Mutations in a minibinder against 4-hydroxy-tetrahydrodipicolinate synthase

The target was 4-hydroxy-tetrahydrodipicolinate synthase from Synergistota.

Target sequence: MEKVRGIYTALCTPVMDGKVNEAAMDKLVNFVIENRTAGLVALGGTGEYCALTNEQRIDAVKMTIAANKGRVPVVAGIIGPGLPEAIEMGNKCKELGADAIMVVTPYYVVANQQGIYDYYRQVMKNVDLPLVLYNIPYRTGVNMLPETVERLLDSDERHQIVAMKECCPNMGQVLELLSKVRERTSVLTGEEFLFYQEISCGAQGGILATSNLLPKLWADLFDLIEAGELKKASEIVIKATPVLRLIFAESNPGPLKEAMKMIGIDCGDPLLPLVKPQPQIVDSLKVELKKLLDWYK

Starting binder sequence: SKHNYSPAQRQFLRAFLPYLKEFKPERNADFTAMIADMKANGEDGEVIEAAEEEQAEVQETLQEEIEETEDQLA

Co-folded model of the target and the binder:
Amino acid sequence: MEKVRGIYTALCTPVMDGKVNEAAMDKLVNFVIENRTAGLVALGGTGEYCALTNEQRIDAVKMTIAANKGRVPVVAGIIGPGLPEAIEMGNKCKELGADAIMVVTPYYVVANQQGIYDYYRQVMKNVDLPLVLYNIPYRTGVNMLPETVERLLDSDERHQIVAMKECCPNMGQVLELLSKVRERTSVLTGEEFLFYQEISCGAQGGILATSNLLPKLWADLFDLIEAGELKKASEIVIKATPVLRLIFAESNPGPLKEAMKMIGIDCGDPLLPLVKPQPQIVDSLKVELKKLLDWYK
Amino acid sequence: SKHNYSPAQRQFLRAFLPYLKEFKPERNADFTAMIADMKANGEDGEVIEAAEEEQAEVQETLQEEIEETEDQLA
């Protein structure tokens, strides 16, 4: 598999009347590809994996692959806490034609580092697909340390690990991770607010929720940082920040799905236990989004 | 049109206008329901009046946004 690089969109899942909507998925996928997304992630946290039935999850992956028409890599997310589910869904995603799986560190059970290592080794043994590791301590309650990532890469004789999504908010840990592994695998930031810093320090791209809304902006930003155009890149980051803060002012993807309606790509409402954002958030978000998009051609 | 917008900007504006037109009455109804609850719960009259003033200001802002977006599309 070629090196994973650039901006991957952590797709929303458009659910309407209890079903994944094929026309809405097609519109979303075409929008982000036409605006230079390098890849697609179906069924991440932004895709609301945890709020979907297995039938809805399968439909979301099928419809994403169908809408993609072979243009970019499709990664299927597995945001479940258990090994049996990861193996079963991982093998199903292989049957459906996903190019890779992205498997979060198990949440709720609060595994230690050896448990995280053994878990991923078993996933790799039992699911024959490229693997994207996924660390997000503030959602899972566990923090996969850079040493554990190194151990996984050291044991990966078949080179099955193709990337890691890193959502650690501690830049010191991010720098340690990059120093250890940036030449061995692709580190993809999942933190919009650390993107500029992480790419500048050698991360190979991002898997971003806000790439649903601003795919061209993120692709341009990646290119500018890689080209060393740091003043141009920082201006875009600063101008986008009011929108980004509002998107994350309530739990993702609540505000994001509302913003998608503002640009004509209806991804439905968030699924329980998430709800539509407070109207005051929407009041501000529409103003700031309009201001940004009037500026950013 | 009056403006030299990119195709992407025009596509956004064409979607944003109907969003605003739908949101404006929905947002007004949100305020009306909130204010009714405040009155039913015995909130202070000055707090209720401030909420009514905010309702009017939000509606004026939405109307201005609609008119600006219409002008940009003209």

All target–binder structures were computed, and the outcomes drawn from them were predictions rather than measurements.

Step 1 introduced Q9Y in the binder's first helix and was expected to reduce affinity. Q9 had hydrogen-bonded to the backbone of target L293 and D294 and rested against K297. The tyrosine lay against all three and hydrogen-bonded to D294. Elsewhere, binder Y5 gained contact with target K297, while binder Q72 lost its hydrogen bond to D294. The starting design remained the running best.

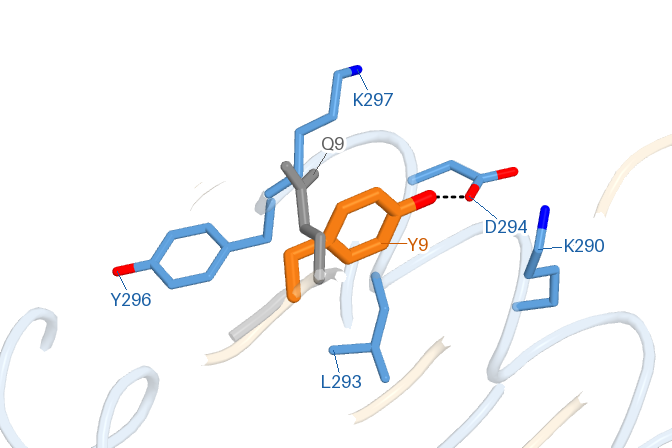
Q9Y near target L293, D294 and K297, with the old side chain in gray, the new one in orange and target residues in blue. These views use one predicted model apiece and draw its polar contacts as dashes; only those that persist from model to model count as bonds in the text.

Step 2, Q9K, left predicted affinity about the same and was not kept. The lysine gave up the glutamine's backbone hydrogen bonds and formed a salt bridge with target D294. Pairing opposite charges may have made up for what was lost.

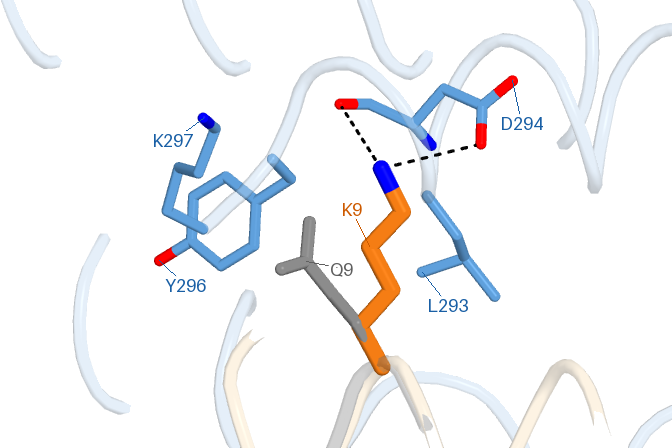
Q9K beside target L293, D294, Y296 and K297.

A reduction in affinity was expected from E65D, made in the binder's second helix in step 3. Both glutamate and aspartate formed a salt bridge with target K286, so the contacts alone did not explain the result. The shorter side chain perhaps reached the lysine with poorer geometry. E65 stayed.

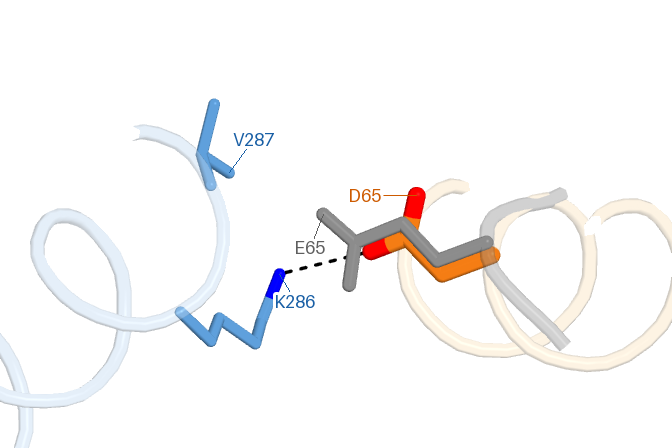
E65D with target K286 and V287.

In step 4, F23L in the first helix was expected to reduce affinity sharply. The phenylalanine ring had sat against target V282 and K286, but the leucine variant could not be placed reliably on the target and was dropped. Since leucine is also nonpolar, the size or flat shape of the ring probably mattered.

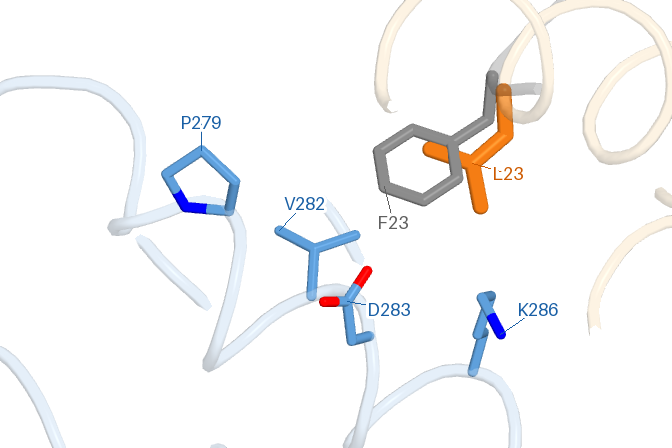
F23L laid onto the earlier design's pose, with target P279, V282, D283 and K286.

Step 5 tried Y19W, also in the first helix, for a large predicted reduction in affinity. Y19 had hydrogen-bonded to target E258 and nestled against E258, K261 and M262. With tryptophan the binder shifted, and the new ring met target D283, K286 and V287, hydrogen-bonding to D283. Binder Q11 and F12 picked up contacts, but A15 left target I263 and F16 left target M262. The larger ring may not have fitted the tyrosine's site, and it was not retained.

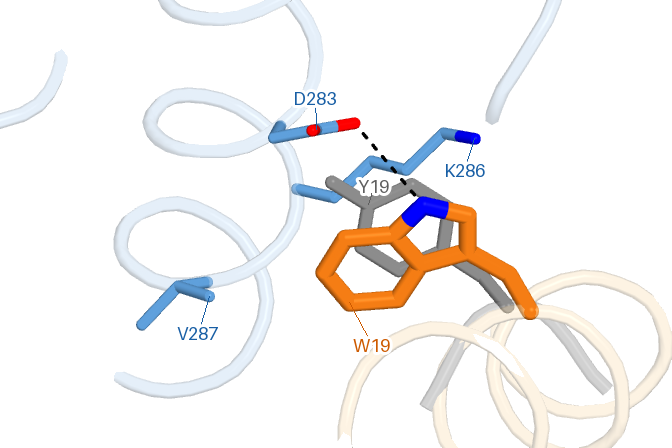
Y19W with target D283, K286 and V287, the old binder laid onto the new pose.

Affinity was expected to fall steeply with L62D, the second-helix mutation of step 6. L62 had leaned on target K286, presumably on the hydrocarbon part of the lysine. Although aspartate could in principle pair with that residue's charge, no dependable binding arrangement emerged. This suggested a need for nonpolar surface here, and the leucine was kept.

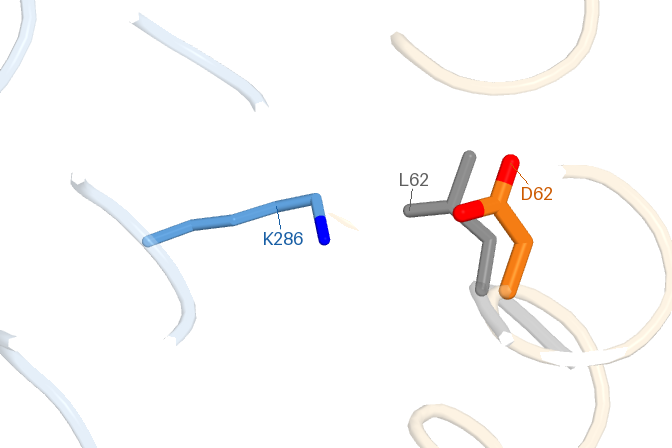
L62D superimposed on the earlier design's pose, next to target K286.

Y19A, in step 7, was expected to reduce affinity greatly and was discarded. Alanine removed both the hydroxyl that had bonded to target E258 and the ring that had covered K261 and M262. The binder's position became uncertain, plausibly because a methyl group could do neither job.

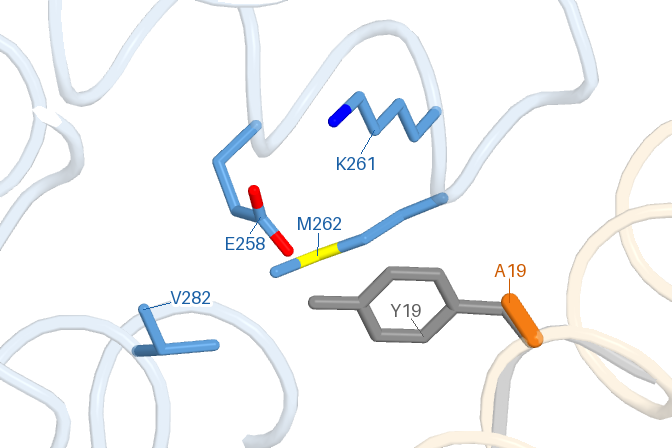
Y19A laid onto the earlier design's pose, with target E258, K261, M262 and V282.

Step 8 made R27Q in the first helix, and predicted affinity was much reduced. The arginine had lain against target P279 and D283 and formed a salt bridge with D283. Glutamine is shorter and uncharged, and losing that ion pair may explain why the variant gave no trustworthy complex. The running best was still the starting design.

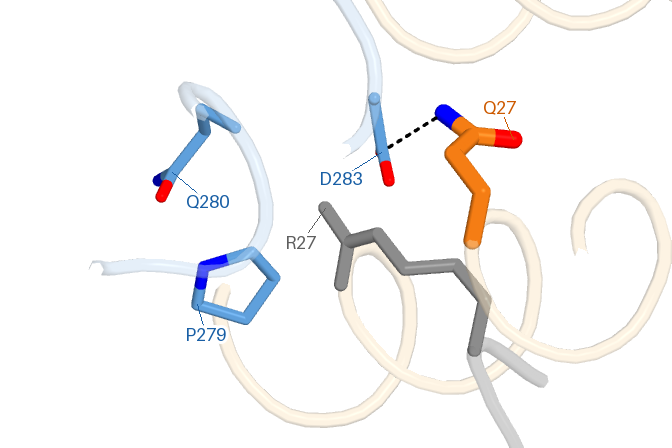
R27Q near target P279, Q280 and D283.

In step 9, F23Y was expected to enhance affinity. The ring kept its contacts with target V282 and K286, while the added hydroxyl hydrogen-bonded to D283 and to the backbone of P279. Tyrosine appeared to preserve the aromatic fit while reaching polar partners that phenylalanine could not use. This design became the running best.

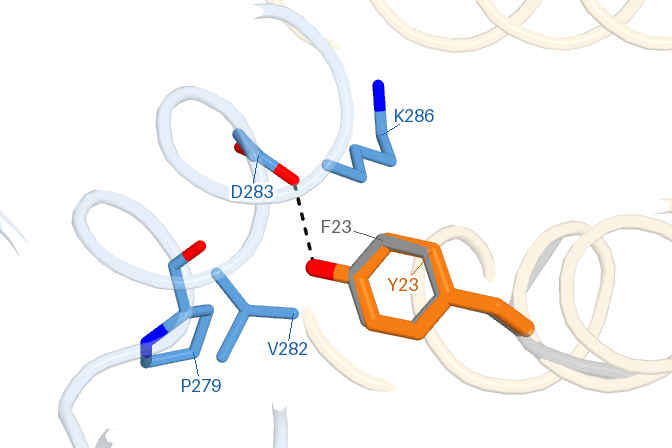
F23Y among target P279, V282, D283 and K286.

Step 10 added V58A to the F23Y design, with no appreciable change in expected affinity. V58, in the second helix, had only grazed target D283, and alanine made no lasting contact. The valine seemed to contribute little to the interface, and the mutation was not carried forward.

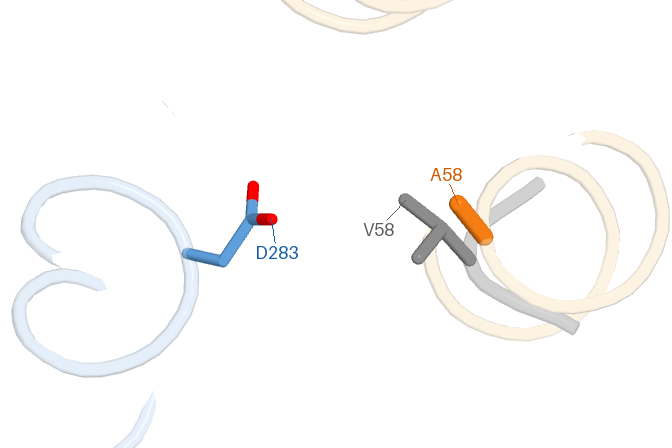
V58A with target D283.

A large reduction in affinity was predicted for Y19V in step 11. As with alanine, the binder could not be positioned with any certainty, and Y19 was retained. Valine offered some nonpolar bulk, but no ring to lay on target K261 and M262 and no hydroxyl for E258. Together with the tryptophan result, this implied a site matched to tyrosine's particular shape and polarity.

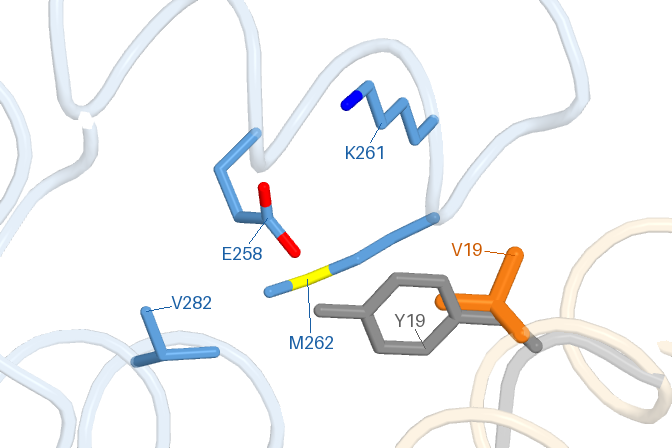
Y19V superimposed on the earlier design's pose, with target E258, K261, M262 and V282.

Step 12, Y23Q, was expected to reduce affinity and was set aside. Glutamine lost the tyrosine's hydrogen bonds to target P279 and D283 and its packing against V282 and K286, and merely brushed E258. Other contacts went too, including the packing of binder R27 against target D283. Neither polar glutamine nor nonpolar leucine had stood in for a ring, which pointed to an aromatic preference at this position.

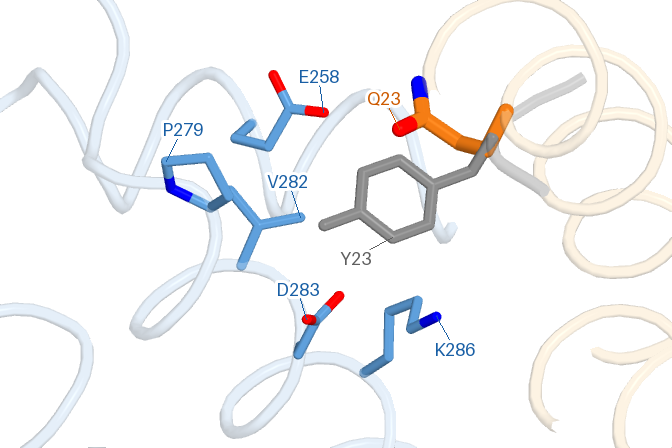
Y23Q near target E258, P279, V282, D283 and K286.

Step 13 returned to Q9Y, now alongside F23Y, and this time it was expected to enhance affinity. Y9 traded the glutamine's backbone hydrogen bonds for packing against target L293 and D294. Binder T69 gained a hydrogen bond to target K290, and binder E68 no longer sat near the like charge of D294, although binder N4 and L13 lost contacts with target K297 and K290, respectively. The contrast with step 1 suggested that Y23 altered how the binder accommodated the new ring, but the contacts did not establish how. Q9Y/F23Y became the running best.

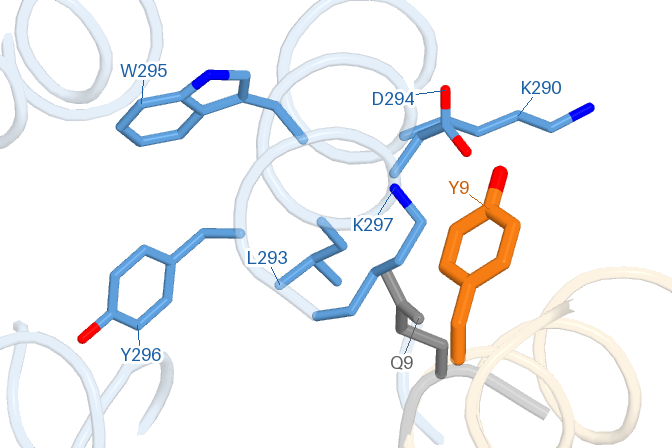
Q9Y beside target K290, L293, D294 and K297.

Expected affinity held about steady with A15N, made in the first helix in step 14. Alanine had touched target I263; asparagine kept that contact, reached G264 and hydrogen-bonded to the I263 backbone. The cost of stripping water from the amide may have offset the new bond. A15 stayed.

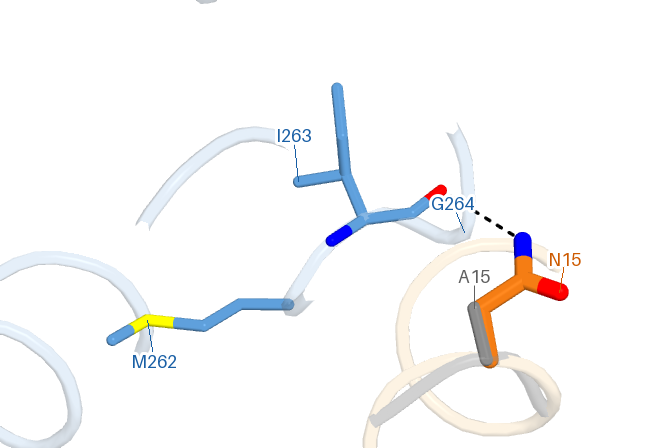
A15N with target M262, I263 and G264.

In step 15, E46D was expected to leave affinity essentially unchanged. Neither side chain at this second-helix position made a persistent contact with the target, and the charge was conserved, so the interface probably had little to respond to. The mutation was not adopted.

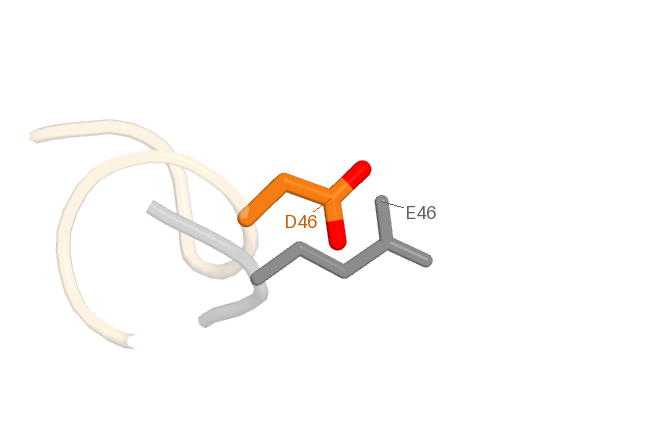
E46D, with no target residue close enough to be drawn.

The best design overall was Q9Y/F23Y, which was expected to enhance affinity greatly over the starting binder and whose interface was modeled with confidence.

Final binder sequence: SKHNYSPAYRQFLRAFLPYLKEYKPERNADFTAMIADMKANGEDGEVIEAAEEEQAEVQETLQEEIEETEDQLA

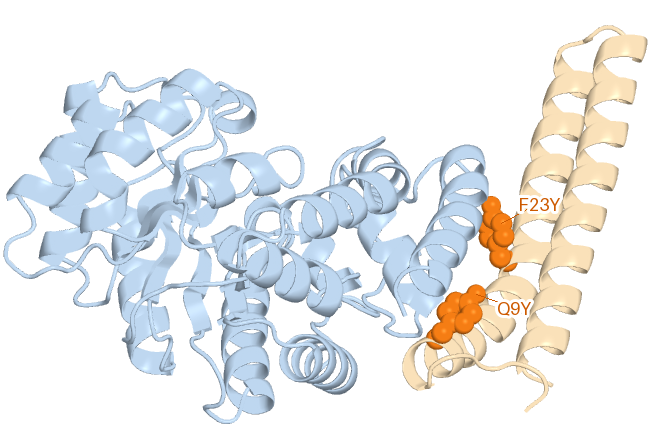
The whole final complex, with the target in pale blue, the binder in pale orange and the Q9Y/F23Y side chains as orange spheres.

For this target, the predictions favored an interface carried by binder positions 19, 23, 27 and 62. They called for tyrosine at 19 against target E258, K261 and M262, and an aromatic ring at 23 against V282 and K286, preferably tyrosine for its hydrogen bonds to P279 and D283. Arginine suited position 27 opposite target D283, while target K286 was best met by nonpolar leucine at 62 and glutamate at 65. Tyrosine at 9 was favored only when Y23 was present. Binder F12 and F16 also covered the target around M262, I263 and K290, but were never varied. The predictions argued against shrinking or enlarging Y19, removing the ring at 23, neutralizing R27, putting an acid at 62 or shortening E65, and showed no clear benefit from the mutations tried at 15, 46 and 58.